# Reshaping a minibinder against hemolysin-coregulated protein

The only tryptophan in this sequence of bacterial hemolysin-coregulated protein sits midway along a β-strand, and a 63-residue minibinder was designed against the surface around it. All structures here, and all judgments of whether a mutation strengthened, weakened or preserved binding, were computed rather than measured.

Target sequence: MAIYIKYTSPTVDGDVTTQGFDKQIEVNSFQWGVGRGVGSPTGSSGNREASSPSVSEITVTKMLDNASGGLLKEALSSGGKAKLVISFTRTDGNGAVVYLEVTLTDTMISGYSLSSGGDRPSESVSFNFTKIEVKFTPQKSDGTAGSPFPVTYDLGLQKLS

Starting binder: GRYRVTLQFEAEDDDDDDDWVARIEFYDLDTGELIAFKTFDPDEPEAAAQEFTQLFLLVARRR

Structure prediction before any mutation:
Amino acid sequence: MAIYIKYTSPTVDGDVTTQGFDKQIEVNSFQWGVGRGVGSPTGSSGNREASSPSVSEITVTKMLDNASGGLLKEALSSGGKAKLVISFTRTDGNGAVVYLEVTLTDTMISGYSLSSGGDRPSESVSFNFTKIEVKFTPQKSDGTAGSPFPVTYDLGLQKLS
Amino acid sequence: GRYRVTLQFEAEDDDDDDDWVARIEFYDLDTGELIAFKTFDPDEPEAAAQEFTQLFLLVARRR
Repeated sequence: MAIYIKYTSPTVDGDVTTQGFDKQIEVNSFQWGVGRGVGSPTGSSGNREASSPSVSEITVTKMLDNASGGLLKEALSSGGKAKLVISFTRTDGNGAVVYLEVTLTDTMISGYSLSSGGDRPSESVSFNFTKIEVKFTPQKSDGTAGSPFPVTYDLGLQKLS
Repeated sequence: GRYRVTLQFEAEDDDDDDDWVARIEFYDLDTGELIAFKTFDPDEPEAAAQEFTQLFLLVARRR
């Protein structure tokens, strides 16, 4: 299993050479949550508690790679227009197959940290976004892909589709 | 409202490239307590993704 990120607008290339994921960014962990309660106060009316669902930022960890300089530059620029496609893959006899695809719209890096306590430095990167699409593709009993199940949430409109 | 559902994927600390832990956690946002969790078989990470996608739909729905 592997998790890859395609980072565009601007393009930030990593070191992945897997067929279909060339130059993508490989990550070692993914964390994301949704709930109802205190929403993000940044850039919004912060006293509107518990009236809408909250969608957390996405946090990933990765080892230092070719993408690290570009990610740091993006974190320092505060541009906030990137598009990310996060692909969760399994390996079958024919290569990598995507079973979960997370697409982030108008993405800003809201946190970046670098640490080293071992051989290769590790990085933690947090993403803030205005829209998220989660697309699950089930596996059929014969091992082939079934019909995708997409769910989209627009944070600005507070709209599920 | 008063809870959070978290999806987590994490590679194991060793160099085995196929060893991943997938976990869904439920938190009470008022107390900060972990209410429940489910850890998924490393051979079936798709089950975690499927379950979380359904939970995301339920939690994100306006009620």

In the starting model, the binder's first strand paired with target residues N28 to R36 through backbone hydrogen bonds. Its helix lay across a hydrophobic target surface that included W32, V34, F136 and V151. Each trial mutated the baseline, meaning the best binder found up to that point, and was compared with it.

## Trial 1: W20P and F56M

W20, on the binder's second strand, hydrogen-bonded to the backbone of target M1 and rested against M1, I3 and N28. F56, on the binder's helix, nestled among target W32, V34, V134, V151 and Y153.

The W20P/F56M form was predicted to grip the target less tightly and was set aside. No reliable bound structure emerged. Proline can disrupt a strand and methionine lacks phenylalanine's flat ring, so either mutation could have been responsible.

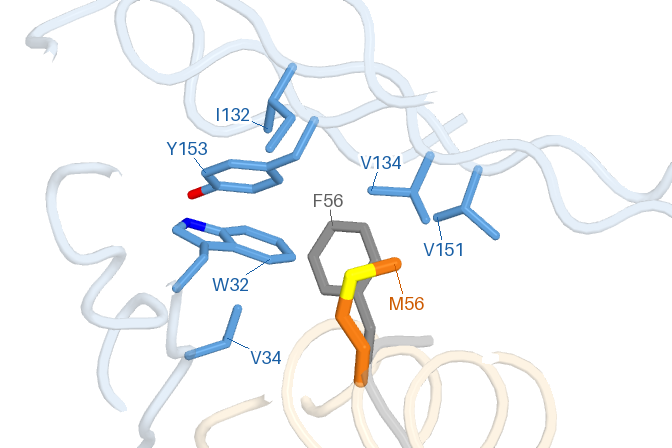
F56M among target W32, V34, V134, V151 and Y153, with the old side chain gray, the new one orange and target residues blue. Here and below, any dashes link polar atoms that lie close in one sampled model; the text counts only contacts that most of the models share.

## Trial 2: W20I

Isoleucine replaced the same binder tryptophan beside target M1, I3 and N28.

Predicted binding strength seemed lower than for the baseline, which was retained. The variant could not be placed with confidence. Isoleucine suits strands well, so the likelier problem was the loss of tryptophan's broad ring or its hydrogen bond.

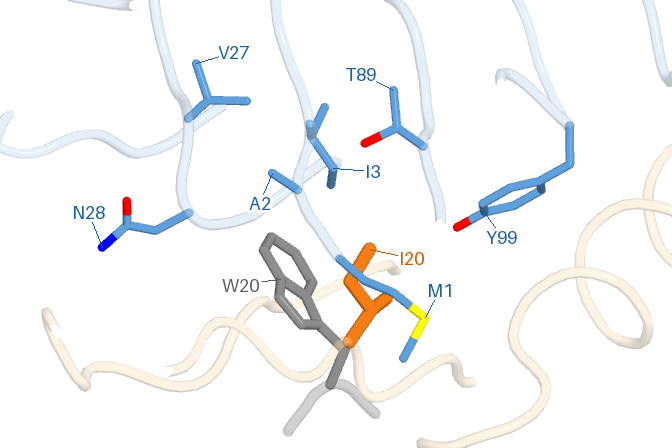
W20I beside target M1, I3 and N28.

## Trial 3: F9R

F9, on the binder's first strand, paired its backbone with target F30 and tucked its ring among M1, I3, F30 and F88.

With F9R, modelled binding was far poorer, and the mutation was dropped. The model gave no trustworthy arrangement of the complex. Arginine probably fared badly because this greasy pocket offers little to compensate for burying a charge.

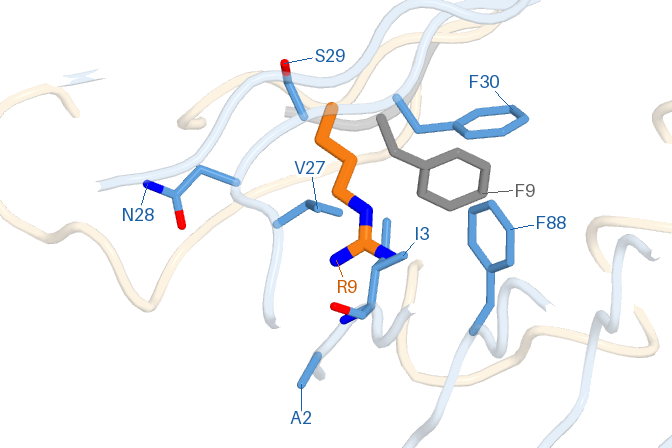
F9R laid onto the earlier design's pose, near target I3, F30 and F88.

## Trial 4: A11Q

Binder A11, at the end of the first strand, touched target N28 and shared a backbone hydrogen bond with it.

When A11Q was applied, computed binding went up, and this variant became the baseline. Glutamine kept the backbone pairing and added its own hydrogen bond to N28, while binder Y3 settled against target R36. Amide side chains can both donate and accept hydrogen bonds, which probably made glutamine a good neighbor for asparagine.

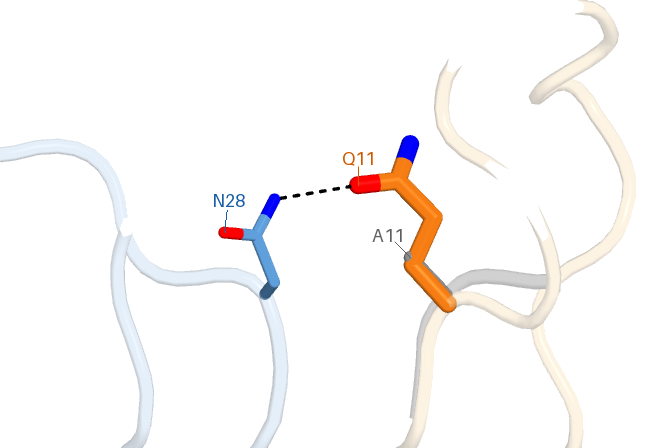
A11Q next to target N28.

## Trial 5: L57V

In the baseline, L57 on the binder's helix lay against target F149 and V151.

The binder with L57V was predicted to outbind the baseline and replaced it. Valine touched the same residues, so the contacts do not explain the gain. A shorter hydrophobic side chain may simply have fitted more comfortably.

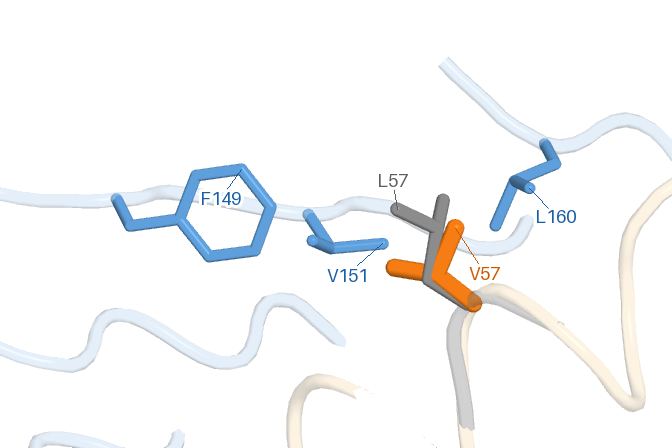
L57V near target F149, V151 and L160.

## Trial 6: R61L

R61, in the binder's tail beyond the helix, used its backbone to hydrogen-bond with target R36.

The computed verdict on R61L was strongly destabilizing for binding, so arginine stayed. Leucine leaned on target L160, and binder R62 took over the bond to R36. Binder Y3 lost its packing against target R36, while binder E46 gained packing against target R90. The new hydrophobic contact may have pulled the tail out of position, although these shifts do not clearly account for so large a loss.

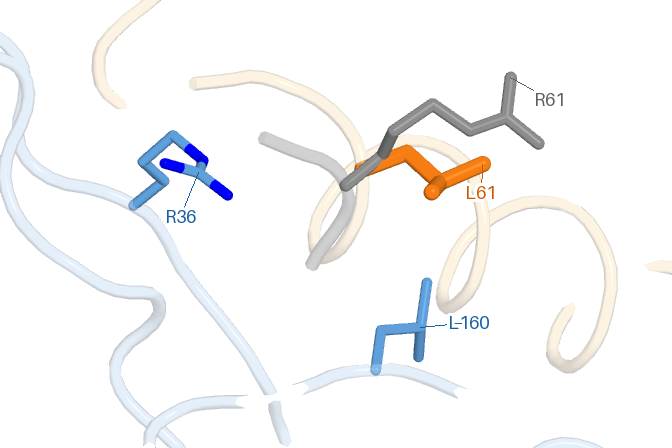
R61L with target R36 and L160.

## Trial 7: F37L

F37, on the binder's third strand, had no lasting contact with the target.

The F37L form was expected to hold the target less tightly and was not kept. Leucine also stayed clear of the target, but contacts moved elsewhere. Binder F56 traded target Y153 for L160, binder R4 met target G35, and binder Y3 stopped packing against target R36. The ring at position 37 may have supported the interface from within the binder's fold.

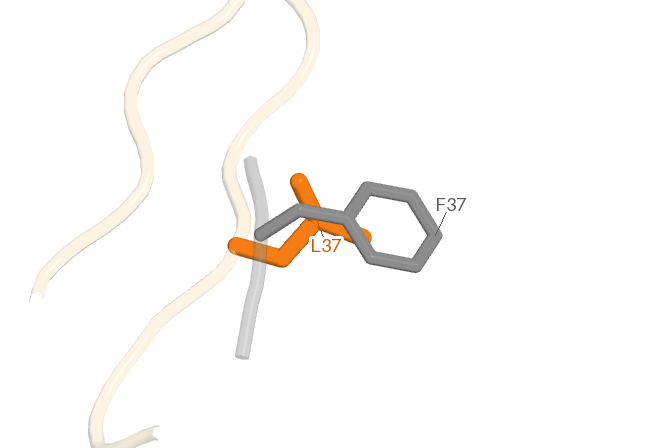
F37L, with no target residue close enough to be drawn.

## Trial 8: V5W and V59L

Binder V5 paired its backbone with target V34. Binder V59, near the end of the helix, touched target V34 and G35 and made a backbone hydrogen bond to R36.

Modelled binding strength for the double variant was higher than for the baseline, and both mutations were carried forward. The backbone bonds survived, and L59 still touched V34 but no longer G35. Binder F52 gained target V34 and binder T53 gained target V134, whereas binder R2 and Y3 lost their packing against target G37 and R36. The larger side chains may have reseated the helix, but neither can be credited alone.

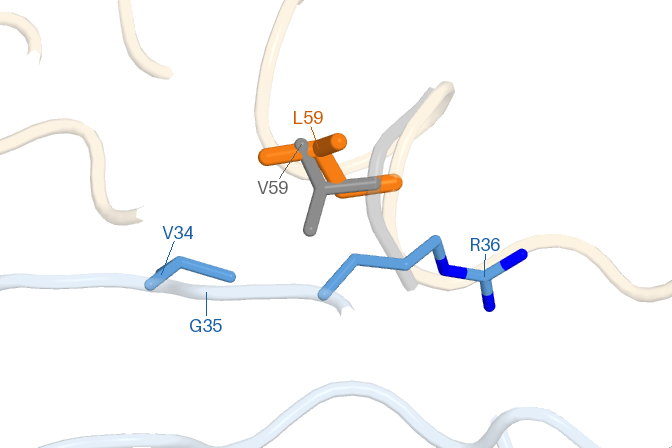
V59L alongside target V34, G35 and R36.

## Trial 9: D14L and R63Q

Neither D14, in the binder's acidic loop after the first strand, nor R63, at its C-terminus, consistently reached the target.

With D14L and R63Q, binding was predicted to be better, and the pair joined the baseline. L14 now rested on target N28 and M63, while Q63 only grazed target A50. A new hydrophobic contact with methionine is a plausible reason, although the mutations were not tested separately.

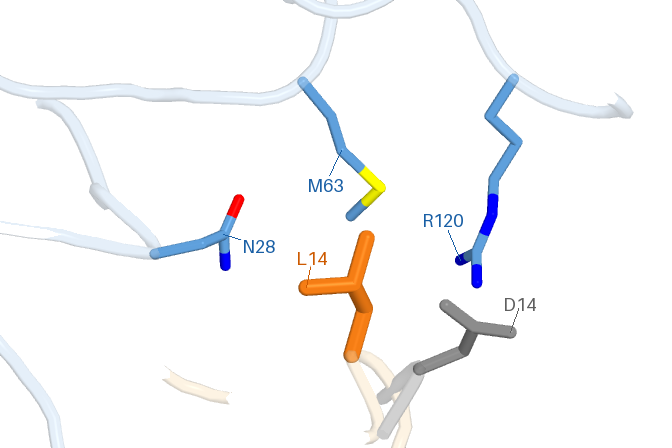
D14L near target N28, M63 and R120.

## Trial 10: Q8E and L29A

Binder Q8 lay against target Q31 across the paired strands. L29, in a binder loop, had no regular target partner.

When Q8E and L29A were applied, computed binding stayed about flat, and neither was adopted. E8 kept the packing and added a hydrogen bond to Q31, A29 remained off the interface, and binder R4 lost contact with target G33. The new bond may have been worth little because water competes for such polar groups.

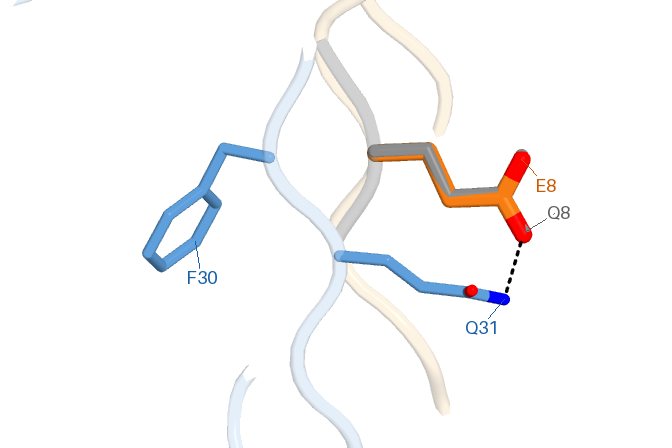
Q8E beside target F30 and Q31.

## Trial 11: Q50M

Q50, on the binder's helix, leaned against target F136.

The binder with Q50M roughly matched the baseline in predicted binding, so glutamine stayed. Methionine touched the same ring. The two side chains are similar in length, and extra hydrophobicity apparently added little here.

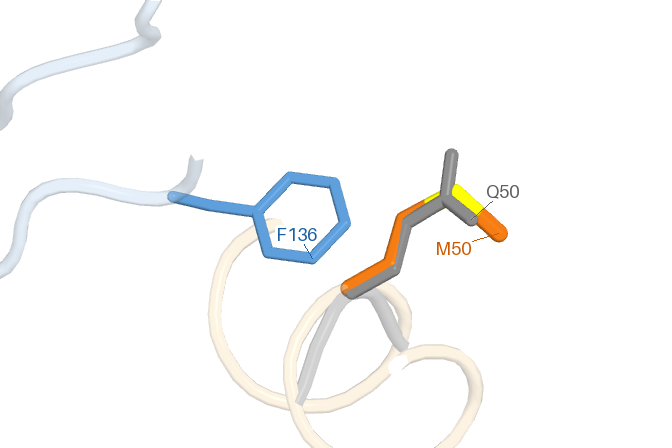
Q50M next to target F136.

## Trial 12: W20F

Binder W20 still covered target M1, I3 and N28 and hydrogen-bonded to the M1 backbone.

W20F was judged destabilizing for modelled binding and was discarded. Phenylalanine preserved the packing partners but lost the hydrogen bond, since it lacks tryptophan's ring NH. Proline and isoleucine lack that donor too, which suggests that this position needed more than a hydrophobic side chain.

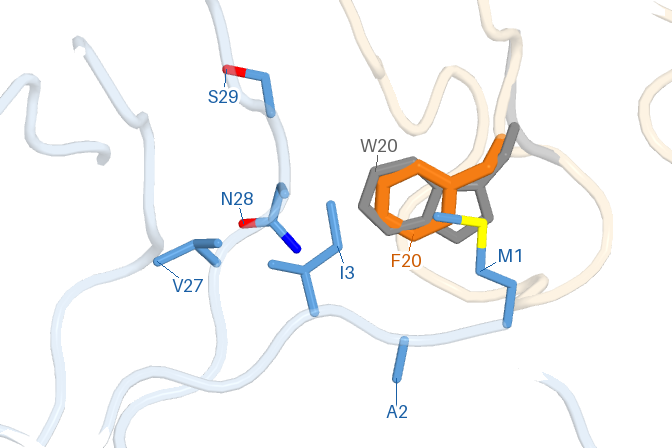
W20F beside target M1, I3 and N28.

## Trial 13: R2N and A60L

Binder R2 only brushed target R36 and G37. A60, at the end of the binder's helix, sat against target Y153 and L160.

The R2N/A60L form was predicted to grip about as tightly as the baseline, which stood. N2 remained marginal, while L60 kept alanine's partners and also reached target P53 and V55. The wider contact brought no evident gain, perhaps because crowding or the accompanying mutation offset it.

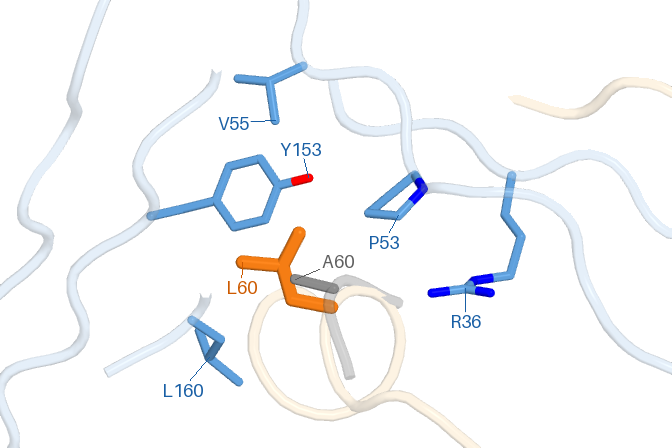
A60L among target P53, V55, Y153 and L160.

## Trial 14: W5V and F56M

W5V restored the binder's original valine where its backbone paired with target V34. F56M removed the binder ring lying among target W32, V34, V134, V151 and Y153.

Computed binding strength was far lower than for the baseline, and both mutations were rejected. V5 kept the backbone pairing, but M56 no longer reached Y153. Binder F52 and T53 lost the contacts with target V34 and V134 gained in trial 8. Binder R2 regained target G37, and binder A60 made a backbone hydrogen bond to target R36. Looser helix packing seems a likely cause, though each mutation's share is unknown.

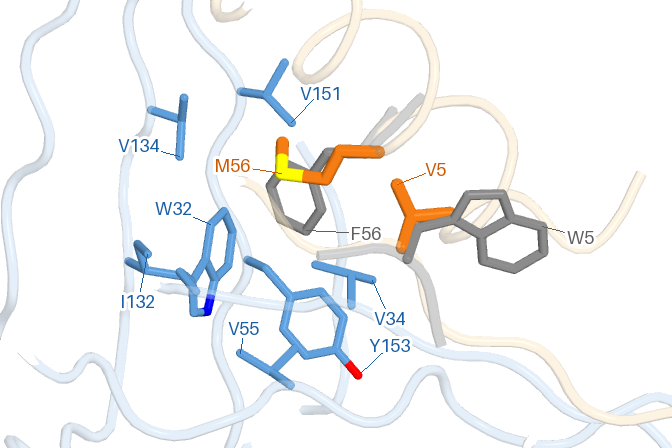
F56M and W5V with target W32, V34, V134, V151 and Y153.

## Trial 15: R4P

R4, within the binder's first strand, lay over target G33.

With R4P, binding was expected to be far poorer, so the baseline held. No dependable binding mode was found. Proline has no backbone NH and restricts backbone angles, so it probably distorted the strand that pairs with the target.

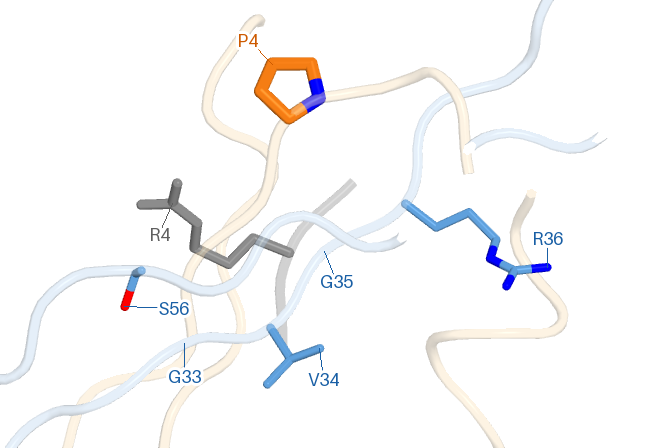
R4P laid onto the earlier design's pose, near target G33, V34 and G35.

## Trial 16: E46I and Q63N

E46, early in the binder's helix, touched target Y99 and F136, and binder Q63 skimmed target A50.

When E46I and Q63N were applied, predicted binding went down, and neither was kept. I46 packed against target R90 as well as Y99 and F136, while N63 lightly touched target R36. Glutamate had formed a salt bridge with R90 in the starting model, so a negative charge may suit this spot. However, that bridge was absent from the baseline, and Q63N could also have contributed.

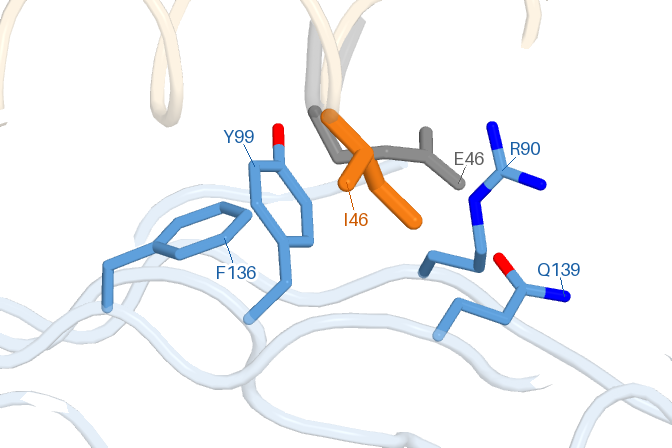
E46I near target R90, Y99 and F136.

## Trial 17: D15Y

D15, in the binder's acidic loop, formed a salt bridge with target R120.

In the model, the binder with D15Y bound about as well as the baseline, and aspartate was retained. Tyrosine made only glancing contact with R120. The salt bridge was therefore probably a minor contributor, as is common for charge pairs on flexible loops.

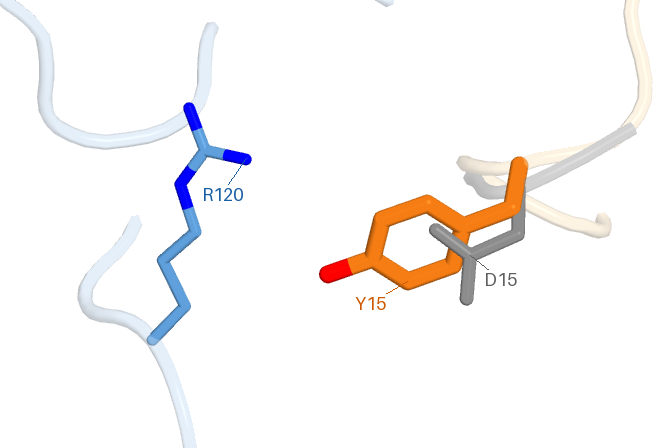
D15Y beside target R120.

## The resulting binder

The best design came from trial 9 and carried V5W, A11Q, D14L, L57V, V59L and R63Q. It was predicted to bind far better than the starting binder, and its interface was modelled with confidence.

Final binder: GRYRWTLQFEQEDLDDDDDWVARIEFYDLDTGELIAFKTFDPDEPEAAAQEFTQLFVLLARRQ

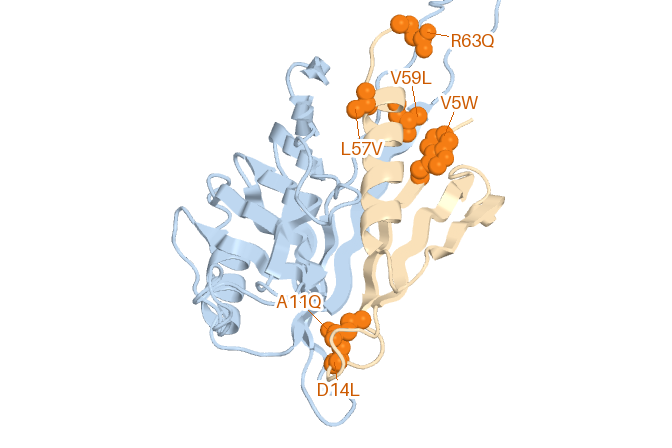
The whole final complex, with the target pale blue, the binder pale orange and side chains that differ from the start as orange spheres.

## What this target wants from a binder

The predictions favor an unbroken binder strand paired with target N28 to R36. At the N28 end, they favor binder F9 in the pocket of target M1, I3, F30 and F88, with binder W20 supplying both a broad ring and a hydrogen bond to M1. Glutamine at binder position 11 provides a polar partner for target N28.

Along the binder's helix, the predictions favor hydrophobic packing, with a compact valine at 57 against target F149 and V151. They also support an aromatic residue at binder position 56 near target W32 and Y153, and the binder pairs W5 with L59 and L14 with Q63, though that evidence came only from double mutations.

The models argue against proline in the pairing strand, arginine at binder position 9 and smaller residues at 20. They also disfavor leucine in place of binder F37 or R61, and E46I combined with Q63N. The mutations tried at binder positions 2, 8, 15, 29, 50 and 60, some in pairs, left predicted binding about level, even where they added contacts.